How can a binder grip a surface where acidic and greasy side chains sit together on a helix, beside a strand with backbone groups available for hydrogen bonding? That is the problem posed by this site on a bacterial nuclear transport factor 2 family protein. All structures and binding effects here come from computation, and none was measured.

The target: MTQAEGTQPLDELIEAVHWYFDALYEGDAELFAKVMHPRVRLFSATDEPMVELDLPTYMDIVRNRPSPASRNDPRHDRVLSIEVATPTTAHVRVQDAVLPKMFTDDLTFLRVDGQWKIVSKVWHYVLAEPGAPKV

The starting nanobody, which is the first running best: DVQLQESGGGLVQAGGSLRLSCAASGSFLKFYSVGWWRQAPGKEREFVARIIYPSLTLLADSVKGRFTISIDSAENTLALQMNRLKPEDTAVYYCFAYSRRQYWGQGTQVTVSS

Structure prediction before any mutation:
């Protein structure tokens, strides 16, 4: 079976996005560290003042909050768009949740040493509506 | 080891429809992505349609508006509904799945006569 030309970079990006979703759902800071570049920056203007985080700070937040999995929350993962723009750059827009917050994340990736790594996460959240399925 | 098996290919007149199915030895819902590629004689294998888990659908421009991709979770099959078929759609169609590696079916021939 011959591997199709041009599927590998997108397939690997999809896999990295899947790791991102699992890391968020399980609250797995070490998995986040595998998919995020060490110099990643994370920003949001949903709250004031604007949030800016580096990776160590983000990992601490993840470690110190109850994970969606620990609360048996339903998964809210969605990929809204995905584009491998060049051999080394990609953009993915996703939705996910750490209830009651519902996130829309813009993720910018670089391909470094053959691996897709998130270098920027920019997000906005809204609060989940009452009556959504809960555990 | 995942095995993929296509069915539903055949000969059809231009303007007609076919529905391809793909069965897998494991659940389609556990793959990161599943889809269909095709290869005409003397040409490179080309993308047709894929689903990125859980629901993002991508279609090649050449089939947009004519083809629909779906998963029937009850039957554990991946389907490609092909409408308004053209002679240019003649190819061997391959079922595809990805989870850490690529999995390919053996292919099913679709022939569209003018």

Residues are numbered sequentially along each chain, not by an antibody scheme. Every change is in the binder, whose three binding loops are CDR1, CDR2 and CDR3.

Q: A candidate changes tyrosine 32 to phenylalanine in CDR1 and leucine 56 to isoleucine in CDR2. Tyr32 touches the target's Glu15 and His18, while Leu56 lies against its strand at Val79, Leu80 and Ser81. What happens?

A: Binding is predicted to weaken greatly. No reliable pose emerges, so neither the lost hydroxyl nor the shifted branch can be singled out.

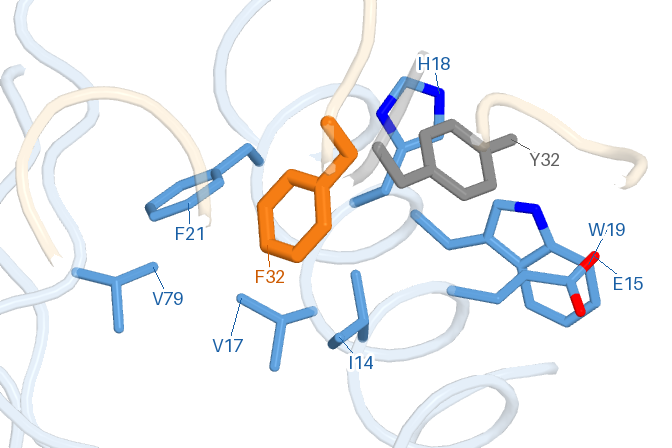
Tyrosine 32 to phenylalanine near target Glu15 and His18, with the old side chain gray, the new one orange and target residues blue. In every panel, a dashed line is a polar contact in that particular model; the text goes by what most predictions agree on, which may be fewer bonds.

Q: What about leucine 56 to valine, at that same strand, with glutamine 102 to serine in CDR3? Gln102 hydrogen-bonds to the target's Thr7 and Asp11.

A: The predicted effect is strongly negative, and the pose is uncertain. Both replacements are shorter and may fall short of their partners.

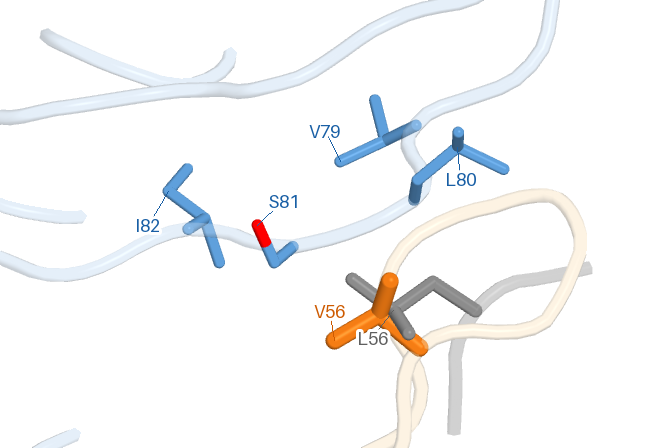
Leucine 56 to valine beside target Val79, Leu80 and Ser81.

Q: Suppose the helix and strand contacts are altered by tyrosine 32 to isoleucine and leucine 56 to lysine?

A: The calculation heavily disfavors this and cannot place the binder confidently. A charge may suit the largely nonpolar strand contact poorly, though either change could be responsible.

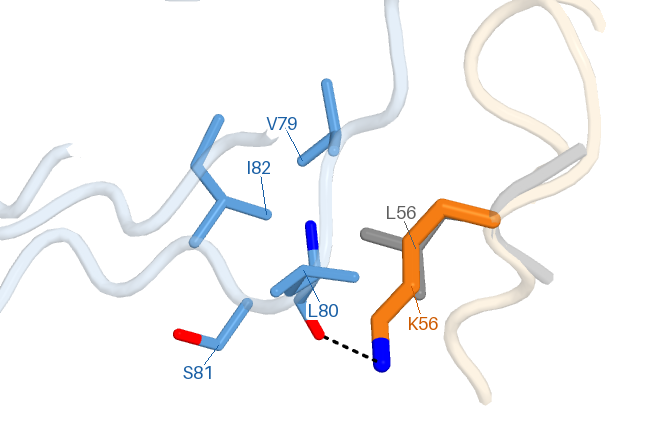
Leucine 56 to lysine beside target Val79, Leu80 and Ser81.

Q: Arg50 in CDR2 touches the target's Leu10 and forms a salt bridge with its Asp11. How does arginine 50 to isoleucine fare with glutamine 102 to arginine, replacing the hydrogen bonds to Thr7 and Asp11?

A: The pair is predicted to strengthen binding and becomes the running best. The pose shifts: Ile50 meets target Ile14, and Arg102 forms salt bridges with Asp11, Glu12 and Glu15. The binder's framework Trp37 and Phe47 gain contact with target Leu10, while its Tyr32 leaves Glu15. The likely benefit is better matching, with hydrocarbon against hydrocarbon and positive charge amid the acids.

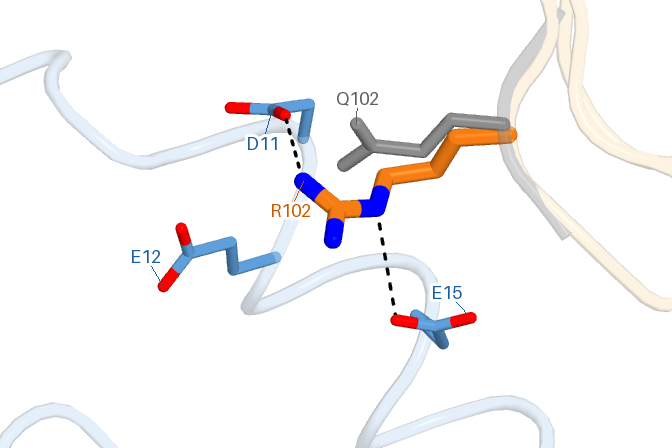
Glutamine 102 to arginine near target Asp11, Glu12 and Glu15, with the old binder laid onto the new pose.

Q: In CDR2, Tyr53 has no steady contact and Pro54 touches the target's Arg78. What follows from tyrosine 53 to serine and proline 54 to asparagine?

A: The predicted effect is positive, and both changes are carried forward. Ser53 stays unengaged, but Asn54 makes a backbone hydrogen bond to Arg78. The binder's Ser55 now touches target Val79 and hydrogen-bonds to its backbone. Removing proline's ring may let the loop settle along the strand, although neither change is tested alone.

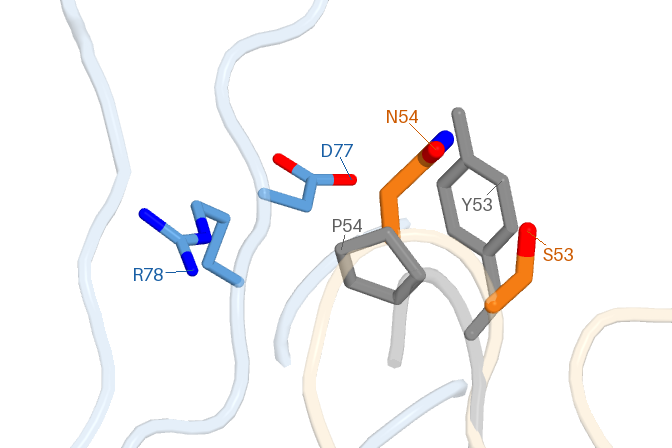
Proline 54 to asparagine and tyrosine 53 to serine near target Asp77 and Arg78.

Q: With Asn54 bonded to target Arg78 and Ser55 to Val79, what do asparagine 54 to histidine and serine 55 to glycine do?

A: They are predicted to diminish binding sharply. His54 touches Arg78 and bonds to the backbone of target Asp77, but Gly55 makes no steady contact. The new bond apparently cannot replace the two lost.

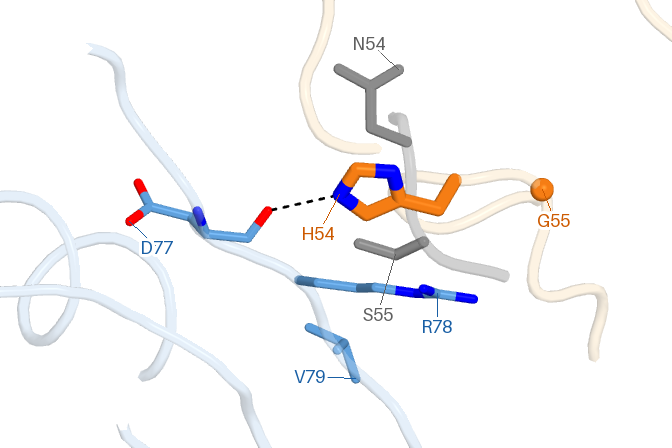
Asparagine 54 to histidine and serine 55 to glycine near target Asp77, Arg78 and Val79.

Q: In CDR3, Tyr98 rests against the target's Glu15 and His18, and Arg102 bridges its three acids. Consider tyrosine 98 to phenylalanine with arginine 102 to glutamine.

A: A large weakening is predicted. Phe98 keeps the ring's contacts, but Gln102 only touches Glu15, and the binder's Asn54 and Ser55 lose their strand bonds. The vanished salt bridges are a plausible cause.

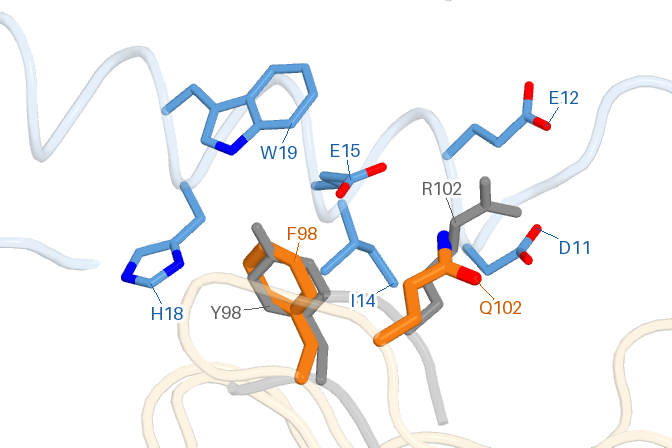
Arginine 102 to glutamine and tyrosine 98 to phenylalanine near target Asp11, Glu12, Glu15 and His18.

Q: Ile52 in CDR2 touches target Ile14, and Ser55 bonds to Val79. How does the binder respond to isoleucine 52 to phenylalanine and serine 55 to methionine?

A: This candidate is strongly disfavored by the calculation, with no dependable pose. The larger side chains may crowd the loop, and methionine lacks serine's hydroxyl.

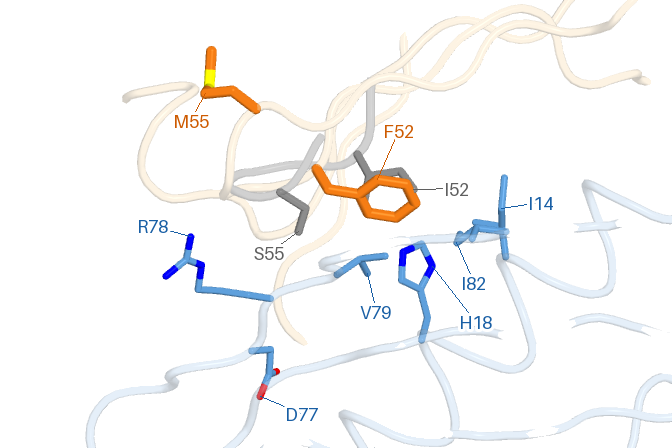
Isoleucine 52 to phenylalanine and serine 55 to methionine near target Ile14 and Val79.

Q: What if serine 53 to alanine, at a position without steady contact, accompanies arginine 102 to glutamine at the target's acidic cluster?

A: The predicted effect is very negative, and the binder's placement is unresolved. Lost charge is again the likelier explanation, though alanine may contribute.

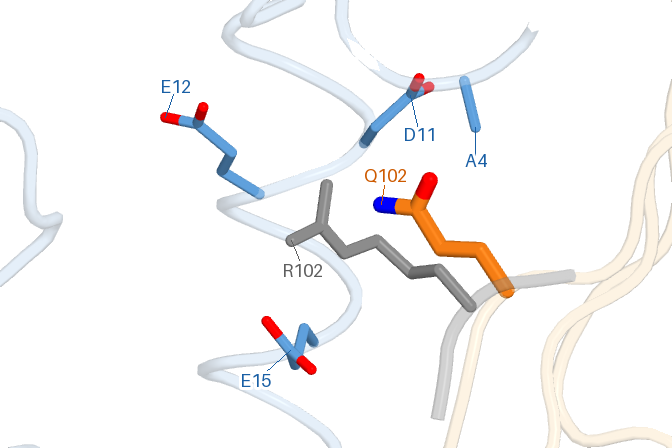
Arginine 102 to glutamine near target Asp11, Glu12 and Glu15.

Q: Phe96 in CDR3 touches target Asp11, one of Arg102's partners. What comes of phenylalanine 96 to lysine and arginine 102 to histidine?

A: Predicted binding diminishes greatly. Lys96 forms a salt bridge with Asp11, but the shorter, mostly neutral His102 only grazes Asp11 and Glu15. The binder also loses its Trp37 contact with Leu10 and its Ile50 contact with Ile14. One new bridge seems too little compensation.

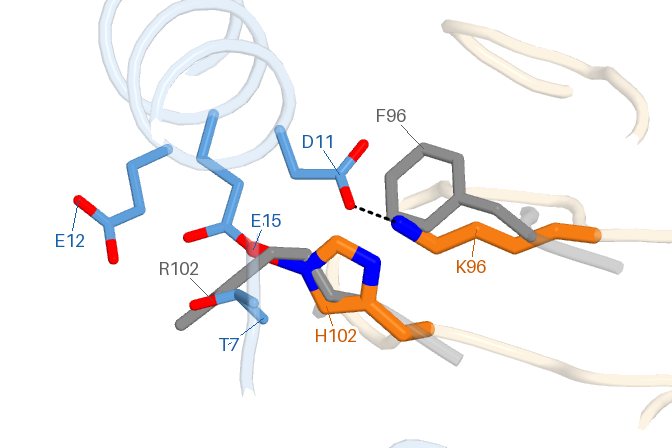
Arginine 102 to histidine and phenylalanine 96 to lysine near target Asp11, Glu12 and Glu15.

Q: Arg100 in CDR3 now just brushes target Glu15. How does arginine 100 to tyrosine do alongside phenylalanine 96 to serine, which removes the ring against Asp11?

A: The calculation strongly disfavors them. In a shifted pose, Tyr100 reaches target His18 and hydrogen-bonds to Asp22, but Ser96 has no steady partner. Lost contacts with target Leu10, Arg78 and Val79 probably outweigh the gains.

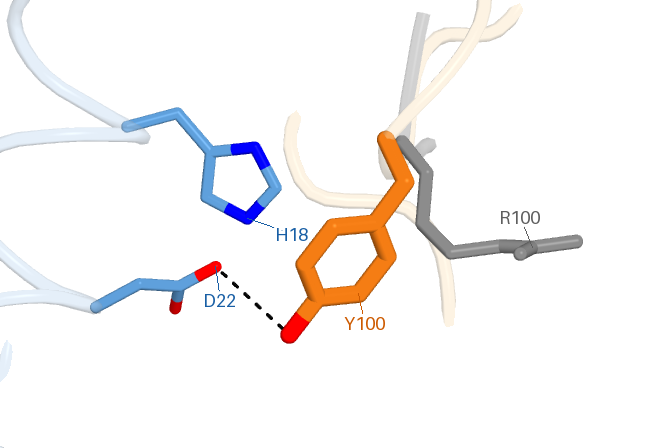
Arginine 100 to tyrosine near target His18 and Asp22.

Q: Take tyrosine 98 to phenylalanine, against target Glu15 and His18, with arginine 100 to glycine, at the faint Glu15 contact. What results?

A: Binding is predicted to weaken severely, without a trustworthy pose. The missing hydroxyl or a floppier loop could matter, but no contacts are available to decide.

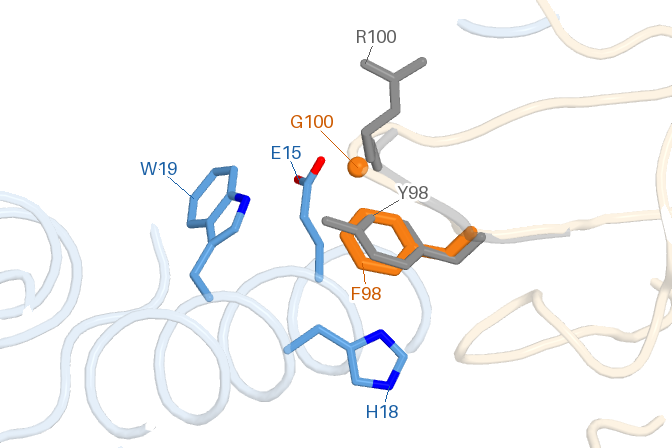
Tyrosine 98 to phenylalanine and arginine 100 to glycine near target Glu15 and His18.

Q: And isoleucine 50 to valine, against target Ile14, with arginine 100 to asparagine, near its Glu15?

A: The predicted effect is about neutral, so the running best stays. Val50 still touches Ile14, while Asn100 has no steady contact. A strand bond from the binder's Ser53 appears as Asn54's disappears. Valine seems sufficient here, and Arg100 dispensable.

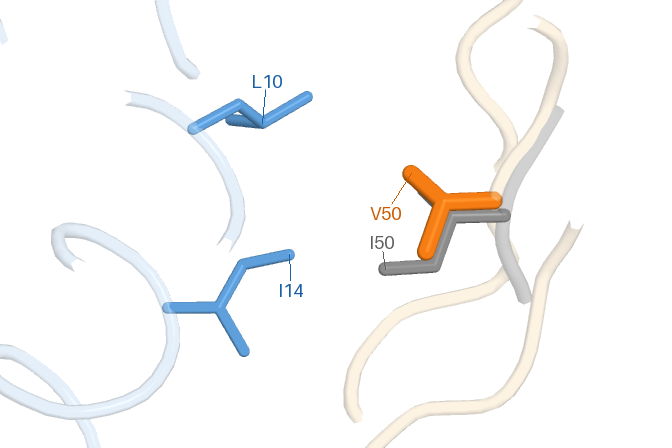
Isoleucine 50 to valine near target Leu10 and Ile14.

Q: Leu56 still lies along target residues 79 to 81, and Tyr98 against Glu15 and His18. What is the effect of leucine 56 to tyrosine with tyrosine 98 to arginine?

A: It is predicted to be strongly negative, and no convincing pose forms. Both positions may depend on side-chain shape, so nearby acids alone may not justify an arginine.

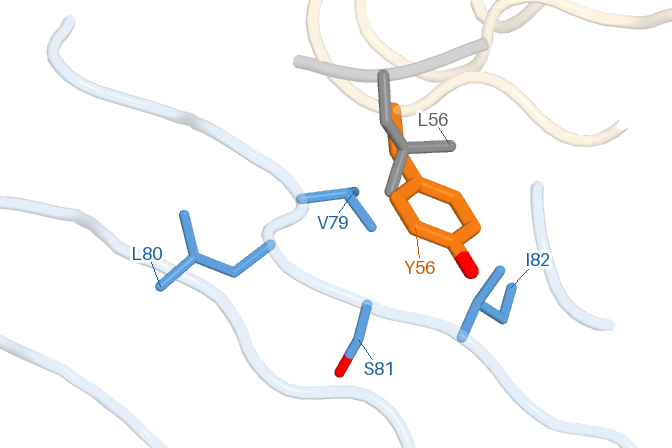
Leucine 56 to tyrosine beside target Val79, Leu80 and Ser81.

Q: How do isoleucine 50 to tyrosine, at target Ile14, and serine 55 to glutamine, at its Val79, compare with the running best?

A: They are predicted to diminish binding substantially. Tyr50 touches both Leu10 and Ile14, but Gln55 loses the strand, and the binder's Trp37, Asn54 and Phe96 each lose a contact. The added bulk may displace these neighbors.

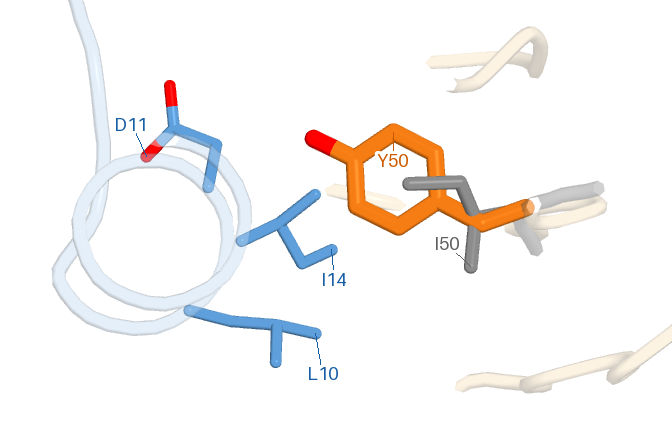
Isoleucine 50 to tyrosine near target Leu10, Asp11 and Ile14.

Q: Tyr32 now touches the target's Ile14, His18 and Phe21, while Ser99 in CDR3 has no steady contact. What about tyrosine 32 to aspartate and serine 99 to aspartate?

A: The pair is predicted to boost binding and becomes the running best. The pose shifts, Asp32 touches only His18, and the binder's Ser33 gains a hydrogen bond to that histidine. Asp99 stays unengaged. A small polar residue at 32 may let CDR1 approach differently, but the contacts do not fully explain the gain.

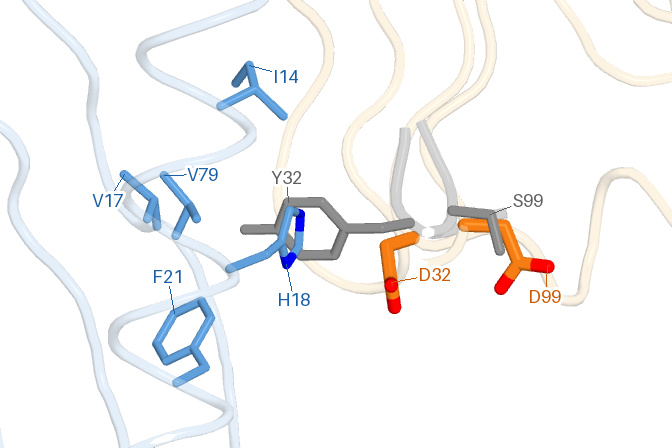
Tyrosine 32 to aspartate and serine 99 to aspartate, with target Ile14, His18 and Phe21.

That candidate is the overall best, carrying Asp32, Ile50, Ser53, Asn54, Asp99 and Arg102. Its modelled interface is confident, and it is predicted to bind far better than the start.

Its sequence: DVQLQESGGGLVQAGGSLRLSCAASGSFLKFDSVGWWRQAPGKEREFVAIIISNSLTLLADSVKGRFTISIDSAENTLALQMNRLKPEDTAVYYCFAYDRRRYWGQGTQVTVSS

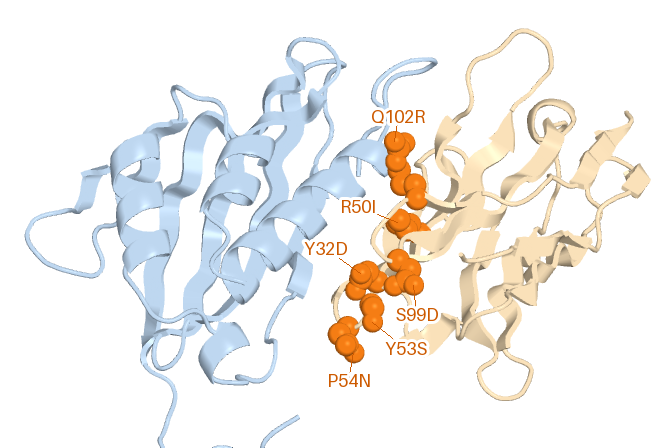
The final complex, with the target pale blue, the binder pale orange and side chains that differ from the start as orange spheres.

So what does this target want? The predictions favor a long, positive arginine at binder position 102, facing target Asp11, Glu12 and Glu15. They favor compact hydrophobic residues at 50 and 52 against Ile14, with binder Trp37 and Phe47 covering Leu10. Along the target strand, they favor hydrogen bonds from Asn54 and Ser55, plus leucine at 56. On the helix, they favor the rings of binder Phe96 and Tyr98, with Asp32 and Ser33 meeting His18.

The calculations argue against removing the charge at 102, adding bulk at 50, 52 or 55, and replacing Ser55, Leu56, Phe96 or Tyr98. Because every candidate pairs two changes, these preferences for single positions remain inferences.